Researcher: How does a nanobody grip a surface where charged side chains, which need polar partners, lie beside hydrophobic ones? The target is a DUF6894 domain-containing protein from the Rhizobium/Agrobacterium group.

Target sequence: MTRYFFQIRRGGVTITDEEGDEFDSIDEAHANAIRAVRELLAARIKNGAMILDEHMEIRDETGALVVAVSFHDVIKRHLGR

Starting nanobody: QVQLVETGGGLVQAGGSLRLSCVASGGTSSIYEMGWFRQAPGKERDFVAGINWSSGSTYYQDSVKGRFTISRDNAKNTVYLQMNSLKPEDTAVYYCKAFYYLNEDSIYLDSVWGRGTLVTVSS

Modelled complex:
Amino acid sequence: MTRYFFQIRRGGVTITDEEGDEFDSIDEAHANAIRAVRELLAARIKNGAMILDEHMEIRDETGALVVAVSFHDVIKRHLGR
Amino acid sequence: QVQLVETGGGLVQAGGSLRLSCVASGGTSSIYEMGWFRQAPGKERDFVAGINWSSGSTYYQDSVKGRFTISRDNAKNTVYLQMNSLKPEDTAVYYCKAFYYLNEDSIYLDSVWGRGTLVTVSS
Repeated sequence: MTRYFFQIRRGGVTITDEEGDEFDSIDEAHANAIRAVRELLAARIKNGAMILDEHMEIRDETGALVVAVSFHDVIKRHLGR
Repeated sequence: QVQLVETGGGLVQAGGSLRLSCVASGGTSSIYEMGWFRQAPGKERDFVAGINWSSGSTYYQDSVKGRFTISRDNAKNTVYLQMNSLKPEDTAVYYCKAFYYLNEDSIYLDSVWGRGTLVTVSS
């Protein structure tokens, strides 16, 4: 079990995750991040809000970046070329 | 593909300072974040510091806060690590790491390591 922190970077602004959550692997944490991004995107669309150039960053307890999920990349997977 | 080259390592007495540099080449417009890790003999590679490329936000391991400063020069595709008040326990090979997108339409964030530069701190 490793604790990962899921923060959102929106331009120069960071929304931090002070609590984090524990996962057996980075793959599980990454899957959780993608699901969370999909939920946020759905809410944006539902409320008529713009989808901005944002990332959900997964960081470990030392603050190291492990992986990042682009909001734009997630929505692109649901669009045609 | 992004490639990384570290310089600036060497031998220094405890209490001294060193400045490490890491130059990125190849596909550098896709860099998301760069950072430094270190590996002491017989130990695992540990995070030292990181800097988000676009925003300049910085992250430090607790043991180096106040002593080390990470910075970047986006025009030169270079990240720096200013190491002050060095201690013998800072002795390690220091590795640069970059996170980047593979292409312009990237749905992937990949990473790459540099070759490393040795820092030896004598008491």

Modeller: Every structure and effect on binding here is a model's prediction, with no assay behind it. Numbering is sequential along each chain, without an antibody scheme. The binder's CDR1 lies against the target's strand residues His55, Glu57, Arg59 and Leu65. CDR2 gathers around target Arg9, and CDR3 reaches from the strands to helical Asp73 and Arg77. Each step starts from the parent, the best design so far.

Researcher: What does S55E/S57W/D105W do?

Modeller: Predicted affinity falls sharply. In the parent, CDR2's Ser55 and Ser57 hydrogen-bond to target Arg9, while CDR3's Asp105 grazes target Lys76. The variant cannot be placed reliably, so crowding around Arg9 is only a possible explanation.

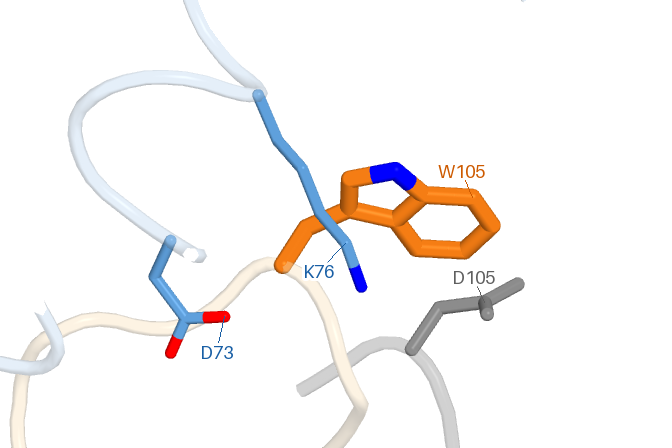
D105W overlaid on the parent's pose near target Asp73 and Lys76, with the old side chain gray, the new orange and target residues blue. In every panel, a dashed line is a polar contact in that particular model; some don't hold up in repeat predictions, and the text doesn't count them.

Researcher: And N52Y/S106G?

Modeller: Predicted binding is greatly reduced, with no dependable pose. Binder Asn52 normally rests against target Arg9, and binder Ser106 brushes target Asp73. Tyrosine may be too bulky, or glycine may loosen CDR3.

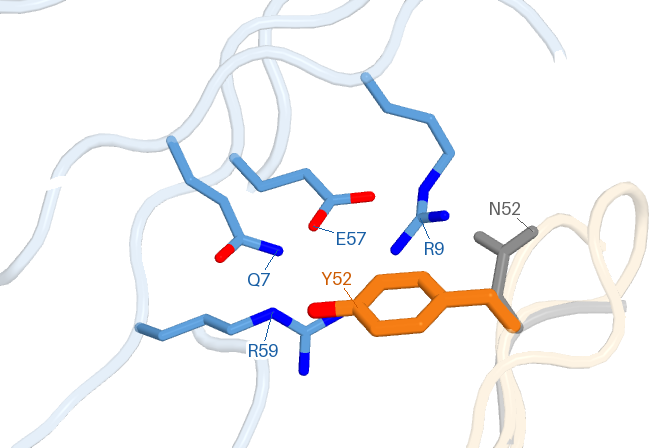
N52Y on the parent's pose, with target Gln7, Arg9, Glu57 and Arg59.

Researcher: What about S57D/Y101W?

Modeller: Predicted affinity rises, and this becomes the parent. Binder Asp57 turns a hydrogen bond with the positively charged target Arg9 into a salt bridge. In CDR3, Trp101 trades a hydrogen bond to target His55 for packing against His55 and Ser70. Binder Ile107 also gains a backbone hydrogen bond with target Ser70, and binder Tyr108 gains contact with target Ile34 and Val67. Charge pairing and the broader ring may both help, but neither is isolated.

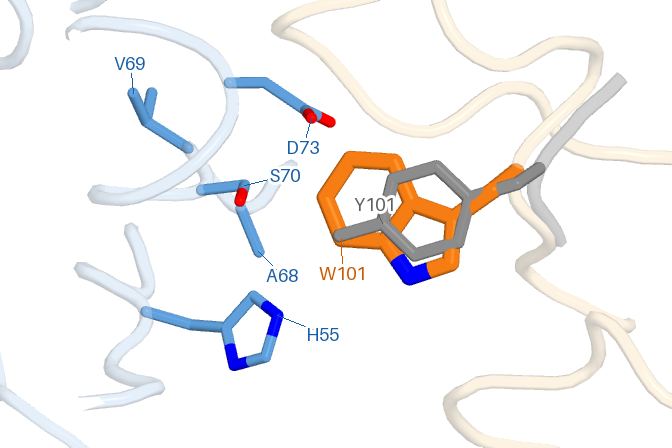
Y101W with target His55, Ala68 and Ser70.

Researcher: How does Y59V/F99Y fare?

Modeller: Predicted affinity falls steeply, and no reliable complex emerges. CDR2's Tyr59 hydrogen-bonds to target Gln7 and Arg9 and lies against target Arg59; valine has neither its reach nor its hydroxyl. CDR3's Phe99 covers target Leu65, where an added hydroxyl may be unwelcome.

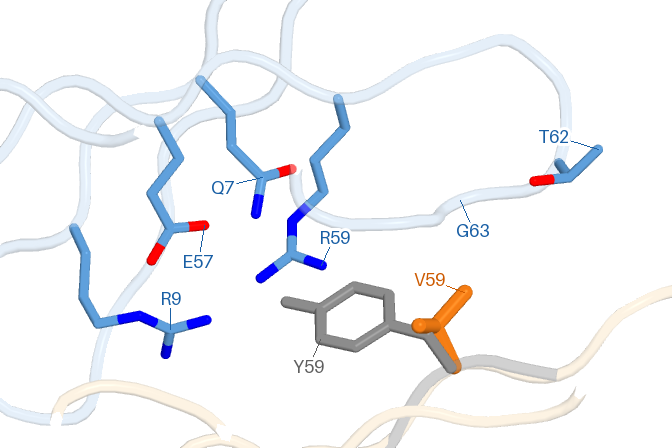
Y59V on the parent's pose, with target Gln7, Arg9 and Arg59.

Researcher: What happens with Y32F/D105G/I107T?

Modeller: Predicted binding is much reduced, leaving the pose uncertain. Phenylalanine lacks the hydroxyl with which CDR1's Tyr32 can bond to target Glu57. Threonine shrinks and polarizes binder Ile107, which sits against target Val69, Asp73 and Arg77. Glycine might also unsettle the backbone hydrogen bond linking binder Asp105 to Arg77.

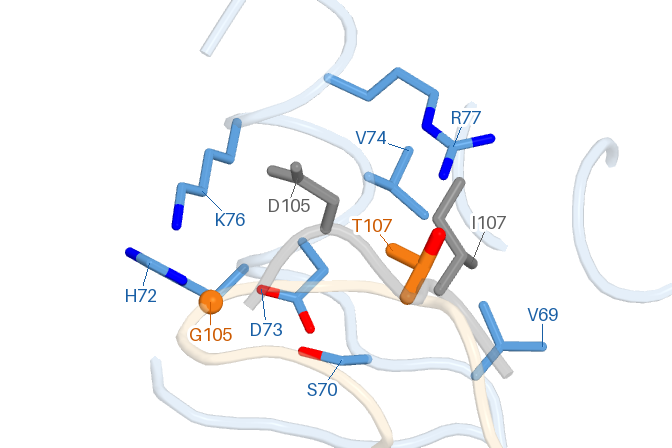
I107T/D105G on the parent's pose, with target Val69, Ser70, Asp73 and Arg77.

Researcher: And Y59S/E104L?

Modeller: There is a large fall in predicted affinity. Binder Ser59 loses the hydrogen bonds to target Gln7 and Arg9 and only skims Arg59 and Gly63. Binder position 104 stays marginal either way. Elsewhere, CDR3 loses its backbone bond to target Ser70 and Tyr108's packing against target Val67 and Val69. Losing Tyr59 seems the likelier cause.

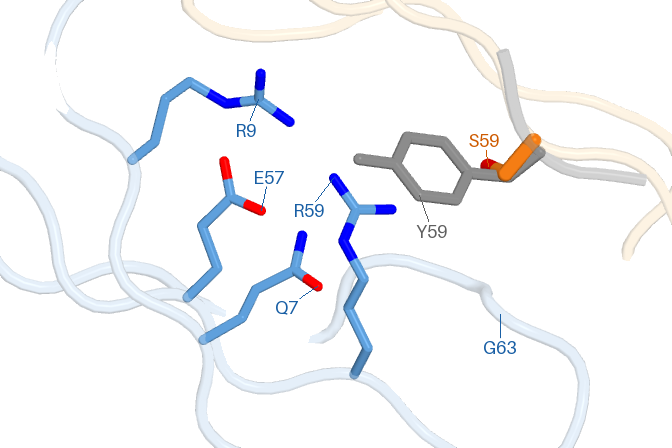
Y59S with target Gln7, Arg9, Arg59 and Gly63.

Researcher: What comes of F99G/E104P?

Modeller: Predicted binding is strongly reduced, without a trustworthy pose. Glycine removes the ring covering target Leu65. Binder Glu104 hardly meets target Asp73 and Lys76, but proline there could still redirect CDR3.

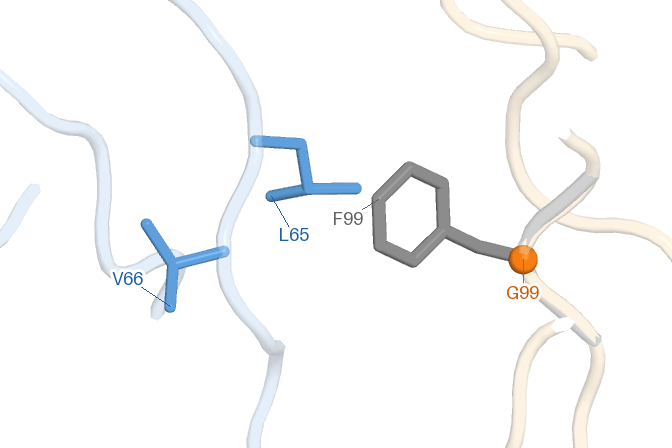
F99G on the parent's pose, with target Leu65 and Val66.

Researcher: How about S55D/Y108G?

Modeller: Predicted affinity falls a long way, and the placement is unresolved. Glycine strips away binder Tyr108's packing against target His30, Ile34, Val67 and Val69, plausibly a heavy loss. Aspartate replaces a serine that hydrogen-bonds to target Arg9; whether its charge could help alone is unknown.

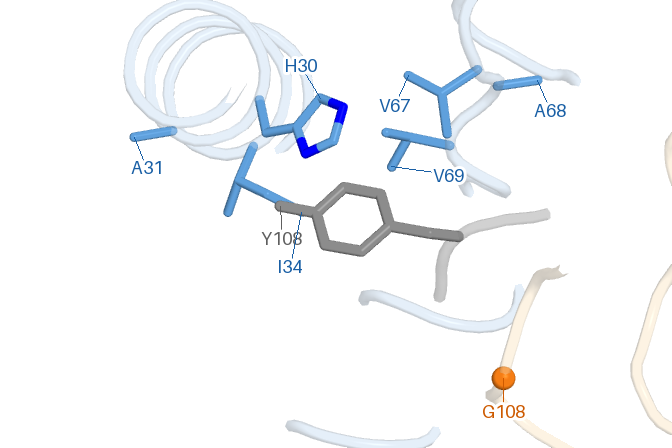
Y108G on the parent's pose, with target His30, Ile34, Val67 and Val69.

Researcher: What does F99I/E104P/I107P give?

Modeller: Greatly reduced predicted binding, with no settled pose. Branched isoleucine may fit target Leu65 less well than phenylalanine does. Prolines at peripheral position 104 and at 107, whose backbone pairs with target Ser70, may together overconstrain CDR3.

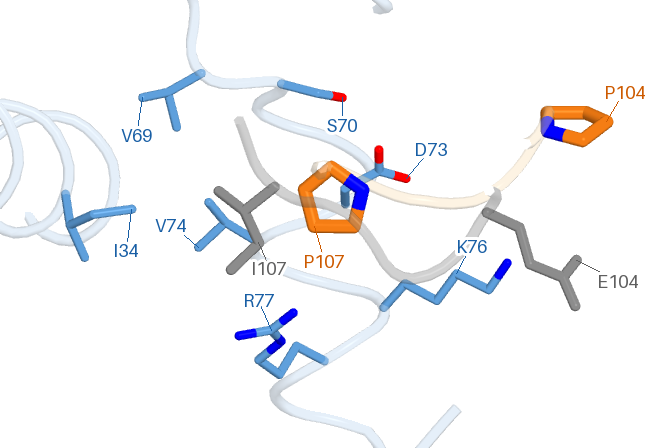
I107P/E104P on the parent's pose, with target Ser70, Asp73, Lys76 and Arg77.

Researcher: And N103G/E104D/Y108M?

Modeller: Predicted binding is improved, so all three replacements carry forward. Binder Met108 keeps contact with target His30, Val67 and Val69, though not Ile34. Binder Phe99 gains packing against target Val66, and binder Leu109 against Val67. Flexible methionine may settle more easily into this hydrophobic patch. The binder's Gly103 and Asp104 make no lasting contact, but could contribute through loop shape.

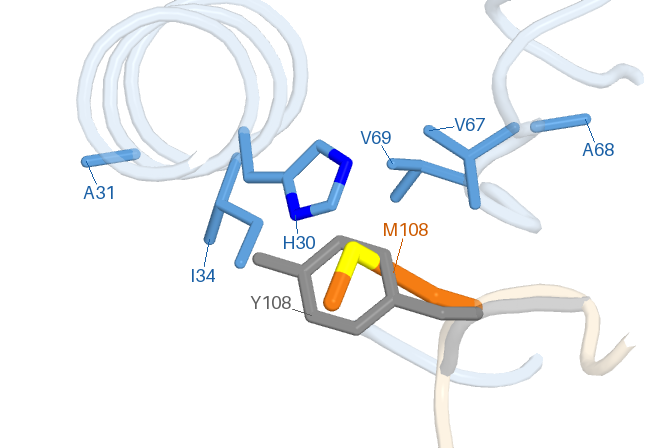
Y108M with target His30, Ile34, Val67 and Val69.

Researcher: What about N52G/D57Y/Y59Q?

Modeller: Predicted affinity falls sharply, and the binder cannot be positioned with confidence. This step replaces much of CDR2's hold on target Arg9 at once: Asn52's packing, Asp57's salt bridge and Tyr59's hydrogen bond. That combined disruption probably explains it.

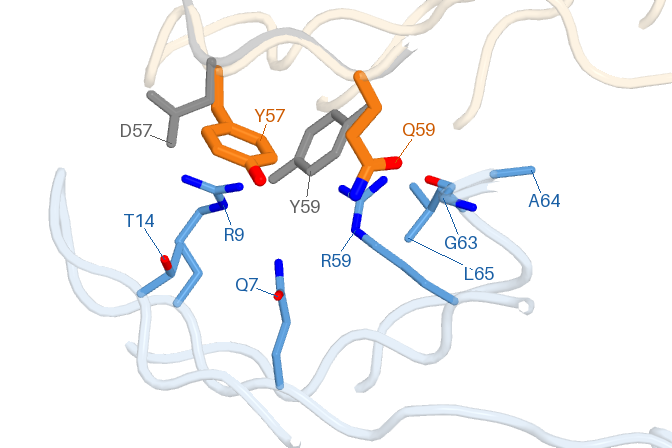
Y59Q/D57Y on the parent's pose, with target Gln7, Arg9 and Arg59.

Researcher: How does Y59W/W101Y compare?

Modeller: Predicted binding is heavily reduced. Binder Trp59 lies against target Arg59 and Gly63 but lacks the bonds to Gln7 and Arg9, suggesting that an aromatic ring alone is insufficient. Binder Tyr101 regains its hydrogen bond to target His55 while giving up tryptophan's contacts with Ala68 and Ser70. Binder Met108 and Leu109 also lose some packing.

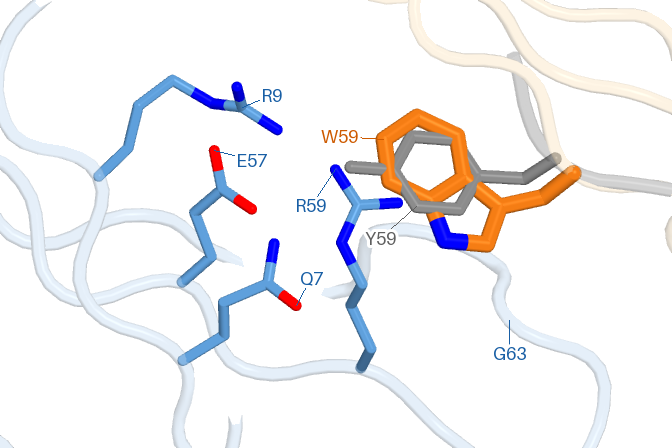
Y59W with target Gln7, Arg9, Arg59 and Gly63.

Researcher: What does S54K do?

Modeller: Predicted affinity falls. Neither residue at this CDR2 position touches the target consistently, so the contacts do not explain it. Added positive charge in a loop facing target arginines is one possibility.

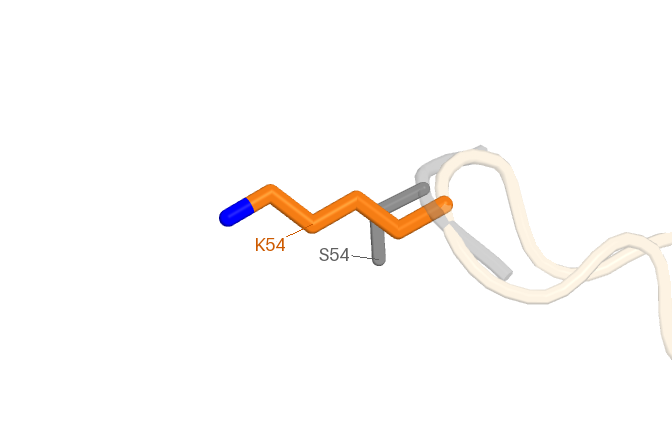
S54K, with no target residue close enough to draw.

Researcher: And Y59N/S106N/M108F?

Modeller: Predicted binding is reduced. Binder Asn59 loses the bonds to target Gln7 and Arg9, and binder Asn106 only grazes target Asp73 and Arg77. Binder Phe108 adds contact with target Ile34, but its neighbour Ile107 loses the backbone bond to target Ser70. The lost bonds may outweigh the extra packing.

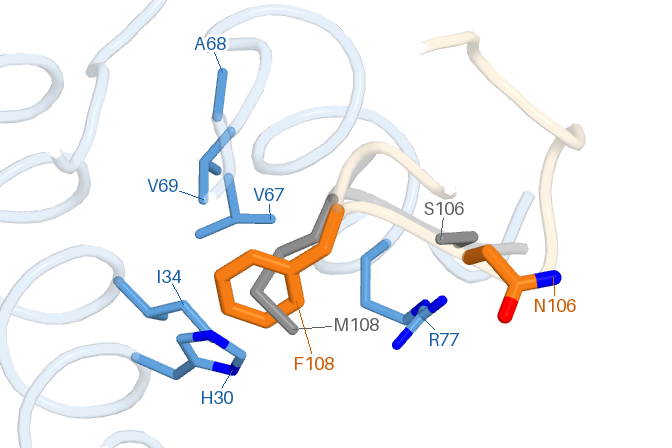
M108F/S106N with target His30, Ile34, Val67, Val69 and Arg77.

Researcher: What happens with Y32N/F99I/L109I?

Modeller: Predicted affinity falls steeply, with no credible pose. Asparagine is probably too short to match binder Tyr32 across target His55, Glu57, Leu65 and Ala68. The isoleucines replace Phe99, lying over target Leu65 and Val66, and Leu109, which contacts target Val67 and pairs backbones with Ala68. Shape may matter here as well as hydrophobicity.

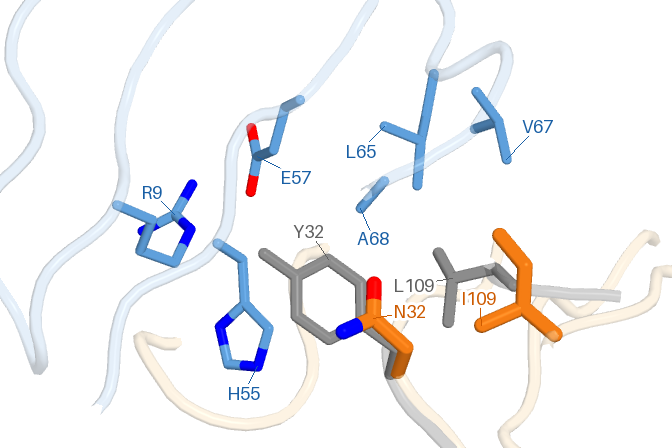
Y32N/L109I on the parent's pose, with target His55, Glu57, Leu65, Val67 and Ala68.

Researcher: How about L102P?

Modeller: Predicted affinity rises, making this the parent. Neither residue holds a steady target contact, and binder Phe99 actually loses contact with target Val66, so the contacts offer no explanation. Proline may stiffen CDR3 in a suitable shape.

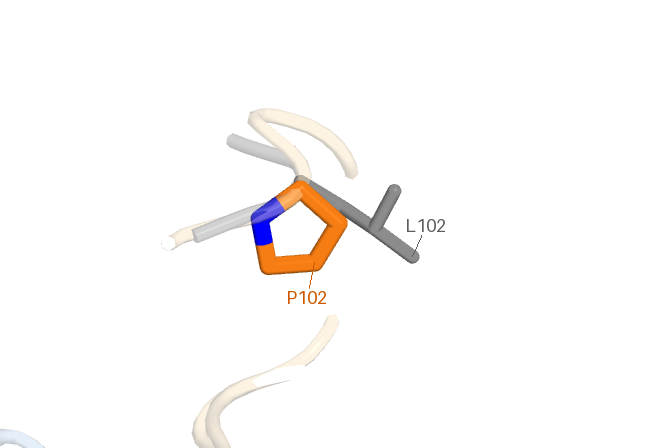
L102P, with no target residue close enough to draw.

Researcher: What comes of D57E/I107P?

Modeller: Predicted binding is reduced. The binder's Glu57 retains the salt bridge to target Arg9. Binder Pro107 keeps the backbone bond to target Ser70 and packing against Asp73 and Val74, but loses Ile34 and Arg77. Binder Met108 exchanges target Val69 for Ile34. Proline's shorter reach may be responsible, though the longer acid could contribute.

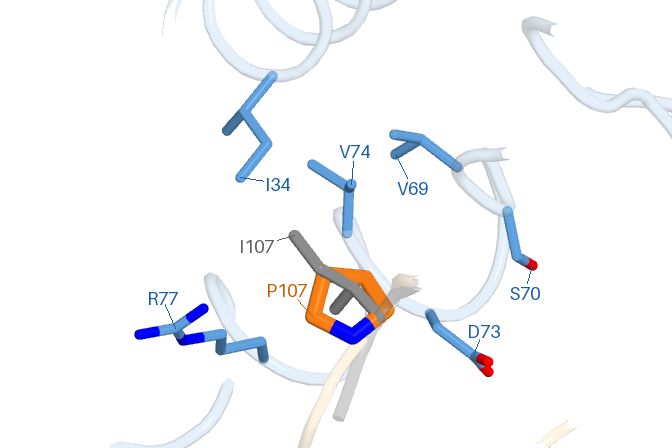
I107P with target Ile34, Ser70, Asp73, Val74 and Arg77.

Researcher: And Y32M/E33V?

Modeller: Predicted binding is greatly reduced, and the pose is undetermined. Methionine cannot reproduce binder Tyr32's hydrogen bond to target Glu57. Valine removes binder Glu33's like charge near that glutamate, but also its salt bridge to target Arg59. Hydrophobic replacements may leave these target charges unpartnered.

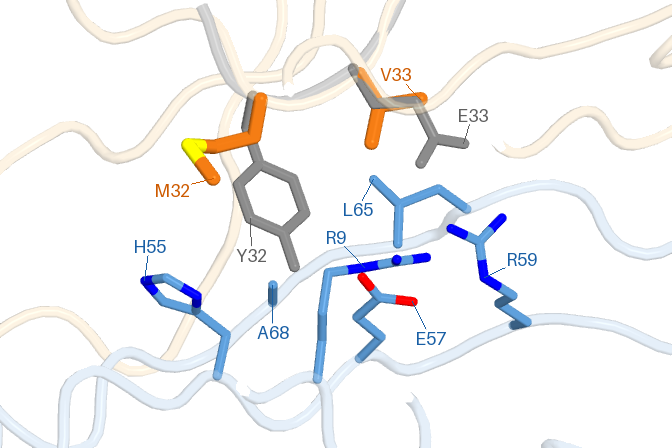
Y32M/E33V on the parent's pose, with target His55, Glu57, Arg59 and Leu65.

Researcher: Which design is best overall?

Modeller: The one carrying S57D/Y101W/L102P/N103G/E104D/Y108M, whose predicted binding is greatly improved over the start, with a confidently modelled interface.

Final sequence: QVQLVETGGGLVQAGGSLRLSCVASGGTSSIYEMGWFRQAPGKERDFVAGINWSSGDTYYQDSVKGRFTISRDNAKNTVYLQMNSLKPEDTAVYYCKAFYWPGDDSIMLDSVWGRGTLVTVSS

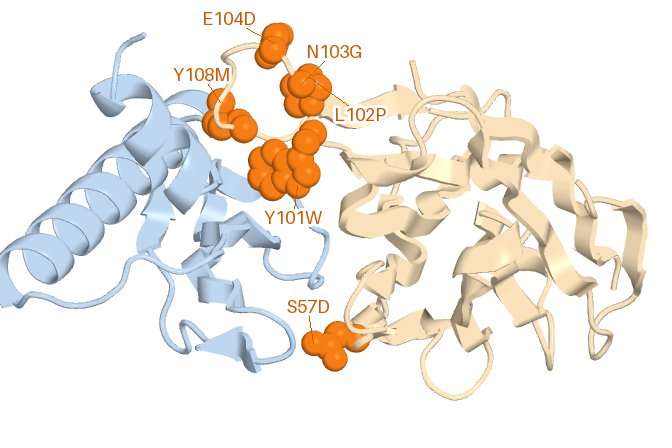
The final complex, with the target pale blue, the binder pale orange and side chains that differ from the start as orange spheres.

Researcher: What does this target want from a binder?

Modeller: The predictions favor polar partners for its charged strands. Around target Arg9, that means binder Asp57, the compact Asn52 and Ser55, and Tyr59, which supplies both a ring and a hydroxyl. Every variant replacing Tyr59 fares worse, though always alongside other replacements. In CDR1, Tyr32 and Glu33 partner target Glu57 and Arg59.

In CDR3, they favor fitted hydrophobic side chains: Phe99 over target Leu65, Trp101 against target His55, and Ile107, Met108 and Leu109 along the strand and helices, with backbone bonds to target Ser70 and Ala68. Binder Pro102 improves predicted binding without steady contact.

They disfavor lysine at binder position 54, and combinations that crowd or strip the partners of target Arg9, remove CDR1's polar groups, or cut CDR3's packing side chains down to glycine.